Client: Which surface of the target does the binder cover?

Consultant: The target is a universal stress protein from Fictibacillus, and the antibody Fv lies across a strand, nearby helices and adjoining loops. Every structure and binding outcome here is computed, with nothing measured.

Client: The target sequence is: MNVYKNILVAVDGSKGAETAFDRAVAVALRNEASLMLAHVIESSLNIPREYSGGLRTQSIEKSEAWADQLLNNFKIKAIERGVKDVRTKIAMGTPKVEIIKGIAPFNSTDLIICGATGTNALQRIFIGSVSEYISRNASCDVLIVRE

The starting Fv is: VH: DVQLQESGPSLVKPSQTLSLTCSVTGDSIRYNEWSWIRKFPGNRLEYMGYVDNGGDAKYNPSLKSRISITRDTSKNQYYLDLNSVTTEDTATYYCANGEGTYWGQGTLVTVSA VL: DIVLTQSPATLSVTPGNSVSLSCRASQSIRNSLHWYQQKSHESPRLLIKAASERASGIPSRFSGSGSGTDFTLSINSVETEDFGMYFCQQIYSTLKTFGGGTKLEIK

This is the structural model for those sequences.
């Protein structure tokens, strides 16, 4: 029996995200589920959203380009492994909030998959703050993947 | 405040391509999914498809290979092309964000000889 | 394909009375259902998301309930501005199909 239909995996450039992605593909194939690959660009706290200017605009453009490349690389890998419905989502804001409130509800997400740690390798034994927040506050199942 | 506005011809001849533009202000189209929906005479809504964050599109199978949805992030616009139209394609066409929280005002397109 | 069947097709009501509109899905969609209102010459307006959560700015006389396959939109004490079309939409699959609509009209 297929339990999940709409899987969301939160990714960044970390090894934890790669491990979470590999698990998400396996779960999606087993459940014949759609896969949403999400990245949240952490917004600059000191720069207003509507601020125009060279430095803010360049920083946002670089983050967008990096996120596009990251997500496209994962999307290609998921499609090559046989996932039939793969989508990507970039959001801007606080990662833990955007995943739970900004992406998952509007994707009809029934499983969130994330790595135990993000880009901070020193936390391999402990669950990172983003993954801890998601597991405590999500309204659907959460799978935290250890390396 | 996000605003969407459809533009394009109001009359298209059968067998031609219907081309519409959705112009978005107040947010970047890079961060969301962007949909086309149409309402037929008789009040039936049909979800036509969307373009995602990466510029890839997914289409309602009932439209087969007649439909193309594309975007231009530099203009903050996305587009609908519907090929080989017939009188059955006469409808009010809406653009909307993926969440359904923002809609354009709609544009009536009549397909008639 | 997820098919949404709305009933009744037309509902006549005197302002001040309460009504319920039904939407039935051809398979379980959990709570992945939106409700929209569309008045004449207007764009659709999101009323209820995720089966039961009112969208921003929606009056409390609108409420949604149900899960799985059977969903209900309730309007308590219908007001004259409430007449028009009501649509359900499933968001469980990526191609987010609509129901056929219920027309709410003055009795």
């Amino acid at each position: 029996m297929n339990v999940y239909k709409n899987i969301l995996v939160a990714v960044d450039g970390s090894k934890g995200a790669e491990t979470a992605f590999d698990r998400a593909v396996a779960v999606a194939l087993r459940n014949e589920a759609s896969l949403m690959l999400a990245h949240v660009i952490e917004s600059s706290l000191n720069i207003p959203r509507e601020y125009s200017g060279g430095l803010r605009t360049q920083s946002i453009e670089k983050s967008e380009a990096w996120a596009d490349q990251l997500l496209n690389n994962f999307k290609i890998k998921a499609i090559e492994r046989g996932v039939k419905d793969v989508r990507t989502k970039i959001a801007m804001g606080t990662p833990k909030v955007e995943i739970i409130k900004g992406i998952a509800p509007f994707n009809s997400t029934d499983l969130i998959i994330c790595g135990a740690t993000g880009t901070n390798a020193l936390q391999r034994i402990f669950i990172g703050s983003v993954s801890e927040y998601i597991s405590r506050n999500a309204s659907c199942d959460v799978l935290i993947v250890r390396e | 405040d996000v605003q969407l506005q459809e533009s394009g011809p109001s009359l298209v001849k059968p067998s031609q391509t219907l081309s519409l533009t959705c112009s978005v202000t107040g947010d970047s189209i890079r961060y969301n999914e962007w949909s086309w929906i149409r309402k037929f005479p008789g009040n039936r809504l049909e979800y036509m498809g969307y373009v995602d964050n990466g510029g890839d599109a997914k289409y309602n199978p009932s439209l087969k290979s007649r439909i193309s949805i594309t975007r231009d992030t530099s203009k903050n616009q996305y587009y609908l092309d519907l090929n080989s139209v017939t009188t059955e394609d006469t409808a009010t066409y809406y653009c909307a964000n993926g969440e359904g929280t923002y809609w354009g005002q709609g544009t009536l397109v009549t397909v008639s000889a | 394909d997820i098919v949404l069947t709305q009933s009744p097709a037309t509902l006549s009501v005197t302002p001040g009375n309460s009504v319920s509109l039904s939407c039935r899905a051809s398979q379980s969609i959990r709570n992945s259902l939106h409700w929209y209102q569309q008045k004449s010459h207007e764009s659709p307006r999101l009323l209820i998301k995720a089966a039961s959560e009112r969208a921003s700015g929606i009056p409390s006389r609108f409420s949604g309930s149900g899960s799985g396959t059977d969903f209900t939109l309730s309007i308590n004490s219908v007001e004259t501005e409430d007449f028009g079309m009501y649509f359900c939409q499933q968001i469980y699959s990526t191609l987010k199909t609509f129901g056929g609509g219920t027309k709410l009209e003055i009795k």

Consultant: Numbering runs sequentially along each chain. Binder residues are marked heavy or light, and the others belong to the target.

Client: Were the binder to carry heavy Lys58Tyr, how would it fare against the starting design?

Consultant: Likely far worse. Heavy Lys58, in CDR-H2, forms a salt bridge with Asp85 on the strand. Tyrosine has no charge to offer, which may explain why no reliable pose emerges.

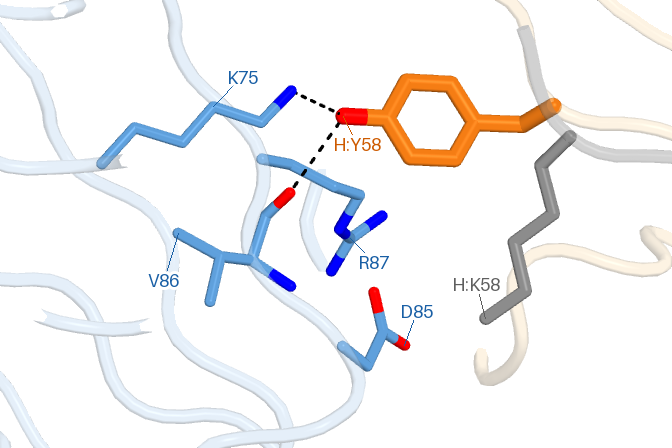
Heavy Lys58Tyr near target Asp85 and Arg87, with the old side chain gray, the new one orange and target residues blue. Each close-up shows one of several predicted models, with close polar atoms joined by dashes; a bond that most other predictions lack is treated as absent in the text.

Client: Is binding lost with heavy Gly54Ala?

Consultant: Yes, predicted binding declines. This CDR-H2 glycine only grazes Thr88, and the alanine variant cannot be placed with confidence. Perhaps the loop needs glycine's small size or backbone freedom.

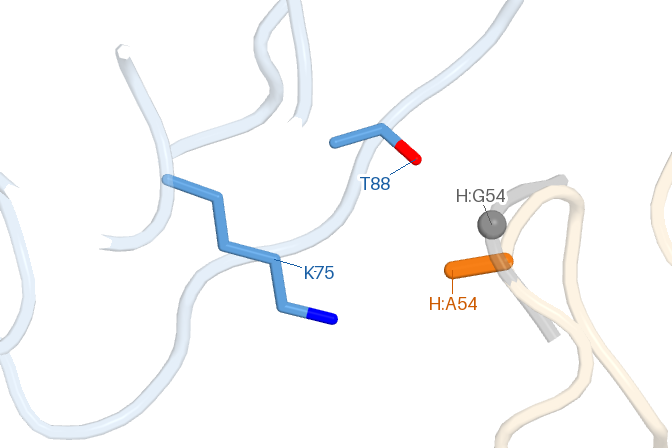
Heavy Gly54Ala near target Lys75 and Thr88.

Client: Is the heavy Lys58Tyr/Thr101Glu variant a stronger or weaker binder?

Consultant: Much weaker, by prediction, with no dependable pose. Heavy Thr101, in CDR-H3, has no lasting target contact, and glutamate there fails to rescue a variant again missing the Asp85 salt bridge.

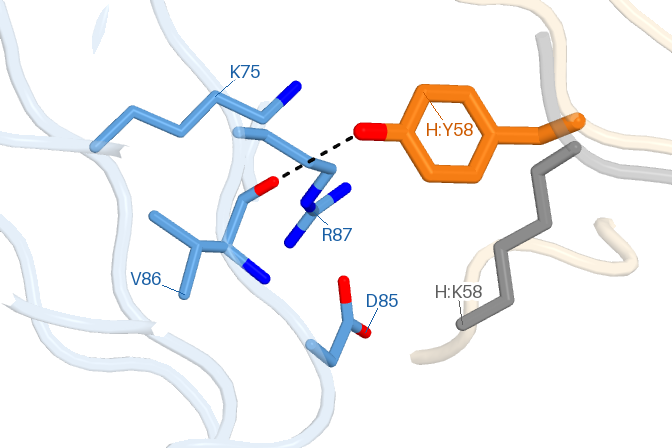
Heavy Lys58Tyr near target Asp85, Val86 and Arg87.

Client: What's the effect of heavy Asn53Thr?

Consultant: Neutral, as modelled. The CDR-H2 asparagine rests against Lys89 and Ile90. Threonine keeps touching Lys89, and its hydrogen bonds reach the backbone of Thr88, Lys89 and Ile90, apparently an even trade. The starting design stays.

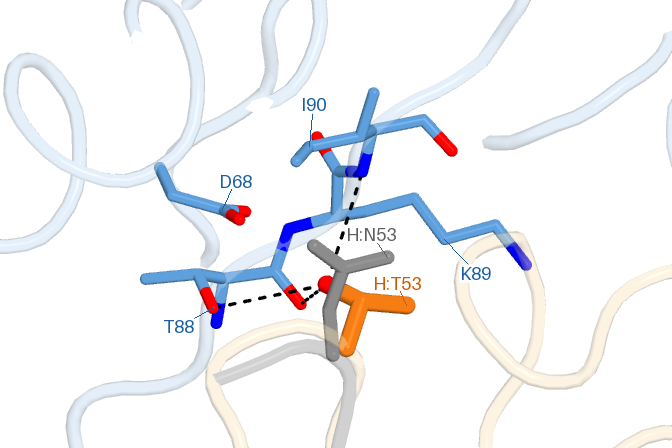
Heavy Asn53Thr beside target Thr88, Lys89 and Ile90.

Client: Does the heavy Asn53Thr/Glu99Pro variant hold the target more tightly?

Consultant: Seemingly not; its predicted grip loosens sharply and its placement is uncertain. Heavy Glu99, in CDR-H3, normally leans on Phe106. Since the threonine alone is tolerated, suspicion falls on proline, which may distort the loop.

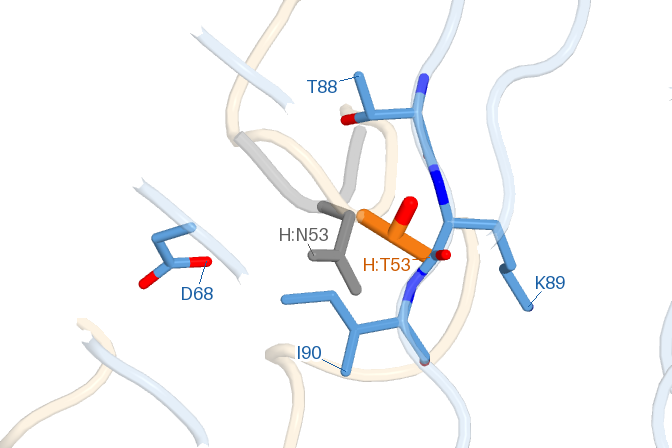
Heavy Asn53Thr, laid onto the earlier design's pose, near target Thr88, Lys89 and Ile90.

Client: Does binding get worse or better with light Ser32Tyr?

Consultant: Far better, most likely. The CDR-L1 serine hydrogen-bonds to Ser108, whereas tyrosine lies against that residue and bonds to the Thr109 backbone, so the ring probably covers this loop more fully. Light Tyr92 also gains a hydrogen bond to Asp110, though some heavy-chain packing along the strand goes. This becomes the best design so far.

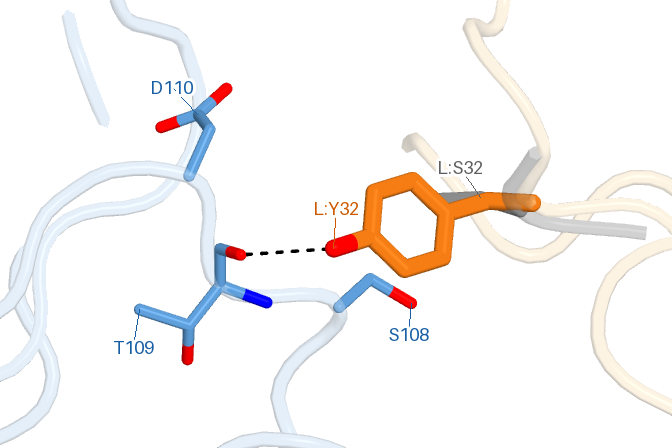
Light Ser32Tyr beside target Ser108, Thr109 and Asp110.

Client: With light Tyr32Ser/Ile91Ser, how would it fare against the best design so far?

Consultant: Likely far worse. Light Ser91, in CDR-L3, keeps isoleucine's backbone hydrogen bond to Ser108 and adds side-chain bonding. But the ring is gone, and heavy Asp52 loses its salt bridge with Lys75. Undoing the tyrosine plausibly costs much, though Ser91's share is unknown.

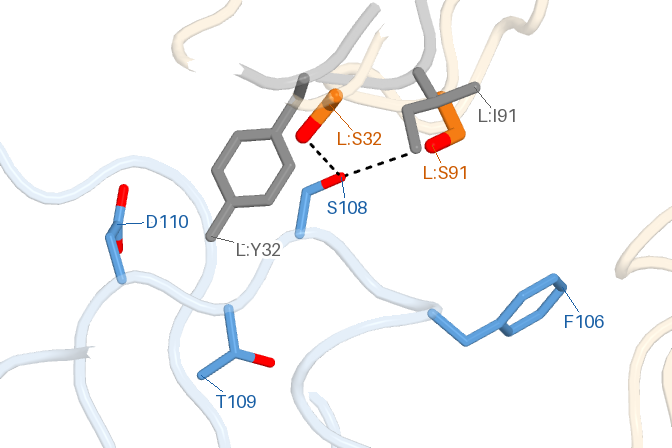
Light Tyr32Ser/Ile91Ser near target Phe106, Ser108 and Thr109.

Client: Is binding lost with heavy Asn53Thr, now alongside light Tyr32?

Consultant: Yes, predicted binding falls steeply, leaving no trustworthy pose. Here the asparagine touches Thr88 and Lys89 and hydrogen-bonds to the Ile90 backbone. That altered fit may be harder for threonine to match, so a neutral replacement need not stay neutral in another background.

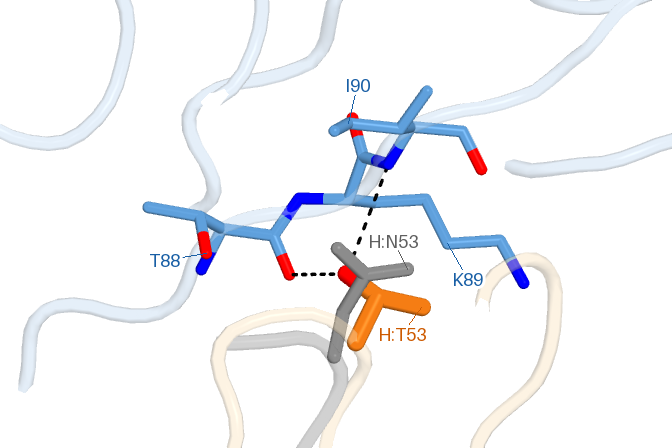
Heavy Asn53Thr beside target Thr88, Lys89 and Ile90.

Client: Is the light Tyr32Trp/Ile91Arg variant stronger or weaker?

Consultant: Stronger, by prediction. Tryptophan gives up the Thr109 hydrogen bond but spreads over Pro105 as well as Ser108, and a broad ring suits proline's nonpolar face. Arginine keeps the backbone bond to Ser108, while heavy Tyr31 regains Met92. Neither replacement can be credited alone, and both go into the best design so far.

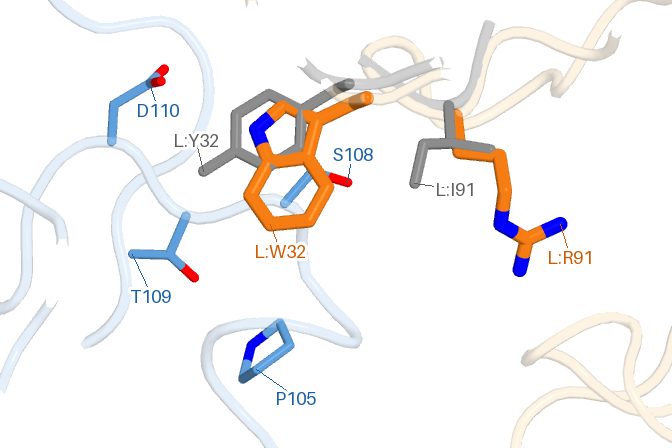
Light Tyr32Trp/Ile91Arg near target Pro105, Ser108 and Thr109.

Client: What's the effect of light Arg30Ser/Trp32Ser?

Consultant: Strongly negative, as modelled, without a settled pose. In CDR-L1, light Arg30 pairs with Asp110 while the tryptophan covers Pro105 and Ser108. Serines supply neither charge nor bulk, and either loss could matter.

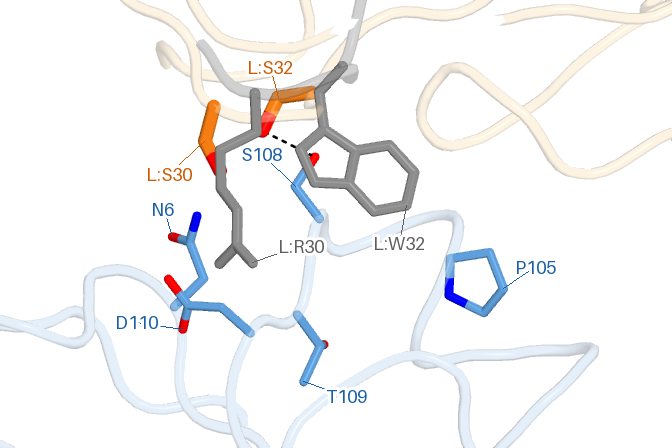
Light Arg30Ser/Trp32Ser near target Pro105, Ser108 and Asp110.

Client: Does heavy Ser28Arg/light Trp32Leu hold on more tightly?

Consultant: Seemingly not; the predicted grip is much looser and the pose unresolved. Heavy Ser28, in CDR-H1, merely brushes Glu50. Leucine lacks tryptophan's flat face for Pro105, but the bulky arginine could also be responsible.

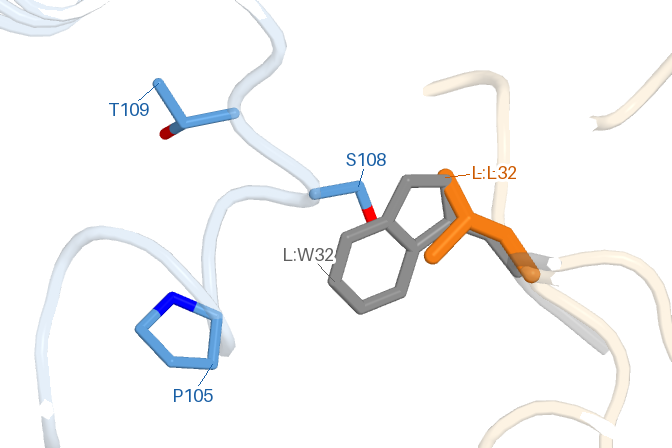
Light Trp32Leu near target Pro105, Ser108 and Thr109.

Client: Does binding get worse or better with heavy Ser28Asp/Tyr31Val?

Consultant: Far worse, most likely, with no convincing placement. Heavy Tyr31, in CDR-H1, nestles among Arg49, Glu64, Ile90, Ala91 and Met92 and hydrogen-bonds to Glu64. Valine is probably too short for that, and aspartate might repel Glu50; their effects cannot be separated.

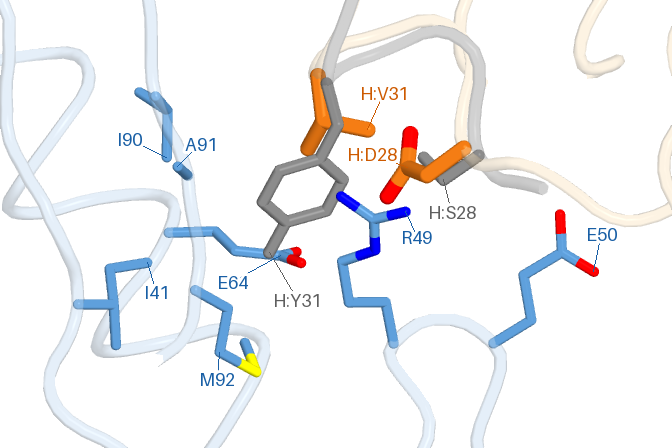
Heavy Ser28Asp/Tyr31Val, laid onto the earlier design's pose, near target Glu50, Glu64, Ile90 and Met92.

Client: Were it to carry heavy Asp27Ser/Asp52Asn, how would it fare?

Consultant: Likely far worse, and the pose becomes doubtful. Heavy Asp27, in CDR-H1, forms a salt bridge with Arg49, as heavy Asp52, in CDR-H2, does with Lys75. Both replacements stay polar but drop the charge, suggesting that at least one pairing matters.

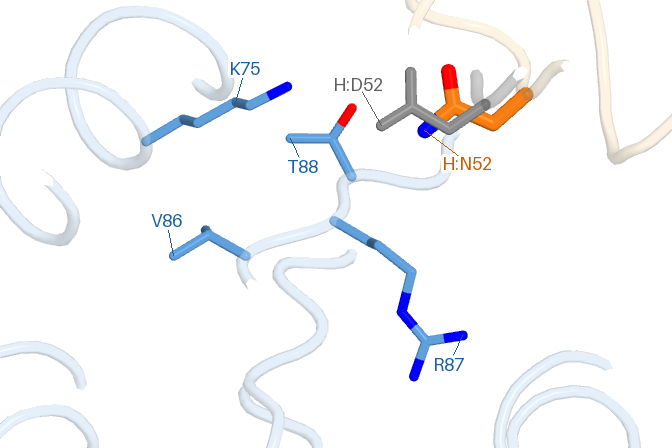
Heavy Asp52Asn near target Lys75, Arg87 and Thr88.

Client: Is binding lost with heavy Asn32His?

Consultant: Yes, predicted binding declines. The CDR-H1 asparagine just skims Lys89 and Phe106, and histidine skims only Lys89. Heavy Glu99 gains a salt bridge with Lys89, but heavy Arg30 loses its bridges to Glu64 and Asp68 on a helix. The larger side chain may shift the loop.

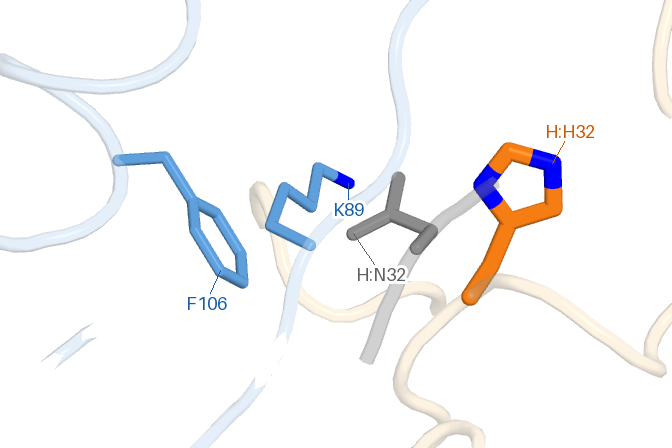
Heavy Asn32His near target Lys89 and Phe106.

Client: Is the heavy Glu33Arg variant stronger or weaker?

Consultant: Much weaker, by prediction, with no credible pose. This CDR-H1 glutamate pairs with Arg87 and touches Phe106. Reversing its charge presumably turns attraction into repulsion, especially with light Lys96 already near Arg87.

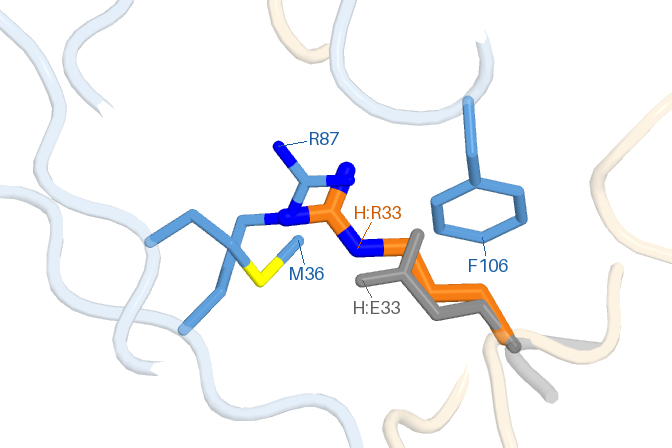
Heavy Glu33Arg, laid onto the earlier design's pose, near target Met36, Arg87 and Phe106.

Client: Which design comes out best overall?

Consultant: The one with light Ser32Trp/Ile91Arg relative to the start. It has a confidently modelled interface and is predicted to bind far better.

Its sequence is: VH: DVQLQESGPSLVKPSQTLSLTCSVTGDSIRYNEWSWIRKFPGNRLEYMGYVDNGGDAKYNPSLKSRISITRDTSKNQYYLDLNSVTTEDTATYYCANGEGTYWGQGTLVTVSA VL: DIVLTQSPATLSVTPGNSVSLSCRASQSIRNWLHWYQQKSHESPRLLIKAASERASGIPSRFSGSGSGTDFTLSINSVETEDFGMYFCQQRYSTLKTFGGGTKLEIK

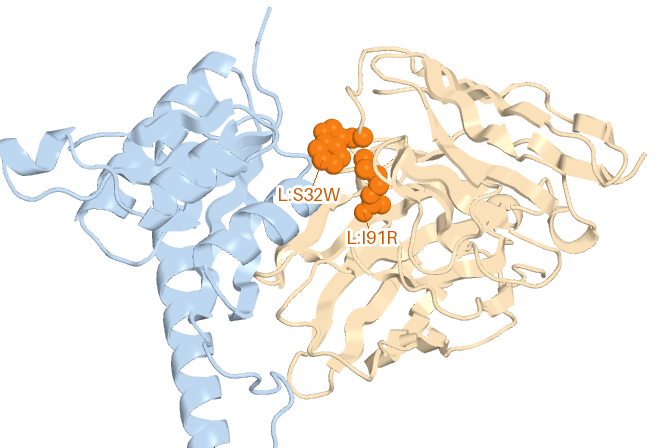
The whole final complex, with the target pale blue, the binder pale orange and side chains differing from the start as orange spheres.

Client: What does this target want from a binder?

Consultant: The predictions favor a large aromatic at light 32 against the Pro105 and Ser108 patch, with tryptophan accompanied by light Arg91 doing best. They also favor keeping heavy Tyr31 against Ile90 and Met92, and complementary charges around the site: heavy Asp27 for Arg49, heavy Glu33 for Arg87, heavy Asp52 and Asp56 for Lys75, heavy Lys58 for Asp85, heavy Arg30 for Glu64 and Asp68, and light Arg30 for Asp110. Several of these rest only on modelled contacts or paired replacements.

Along the strand, they favor heavy Asn53 and Gly54. They disfavor removing or reversing paired charges, shrinking the aromatics, proline at heavy 99, and extra bulk at heavy 32 or 54, even where the original residue hardly meets the target.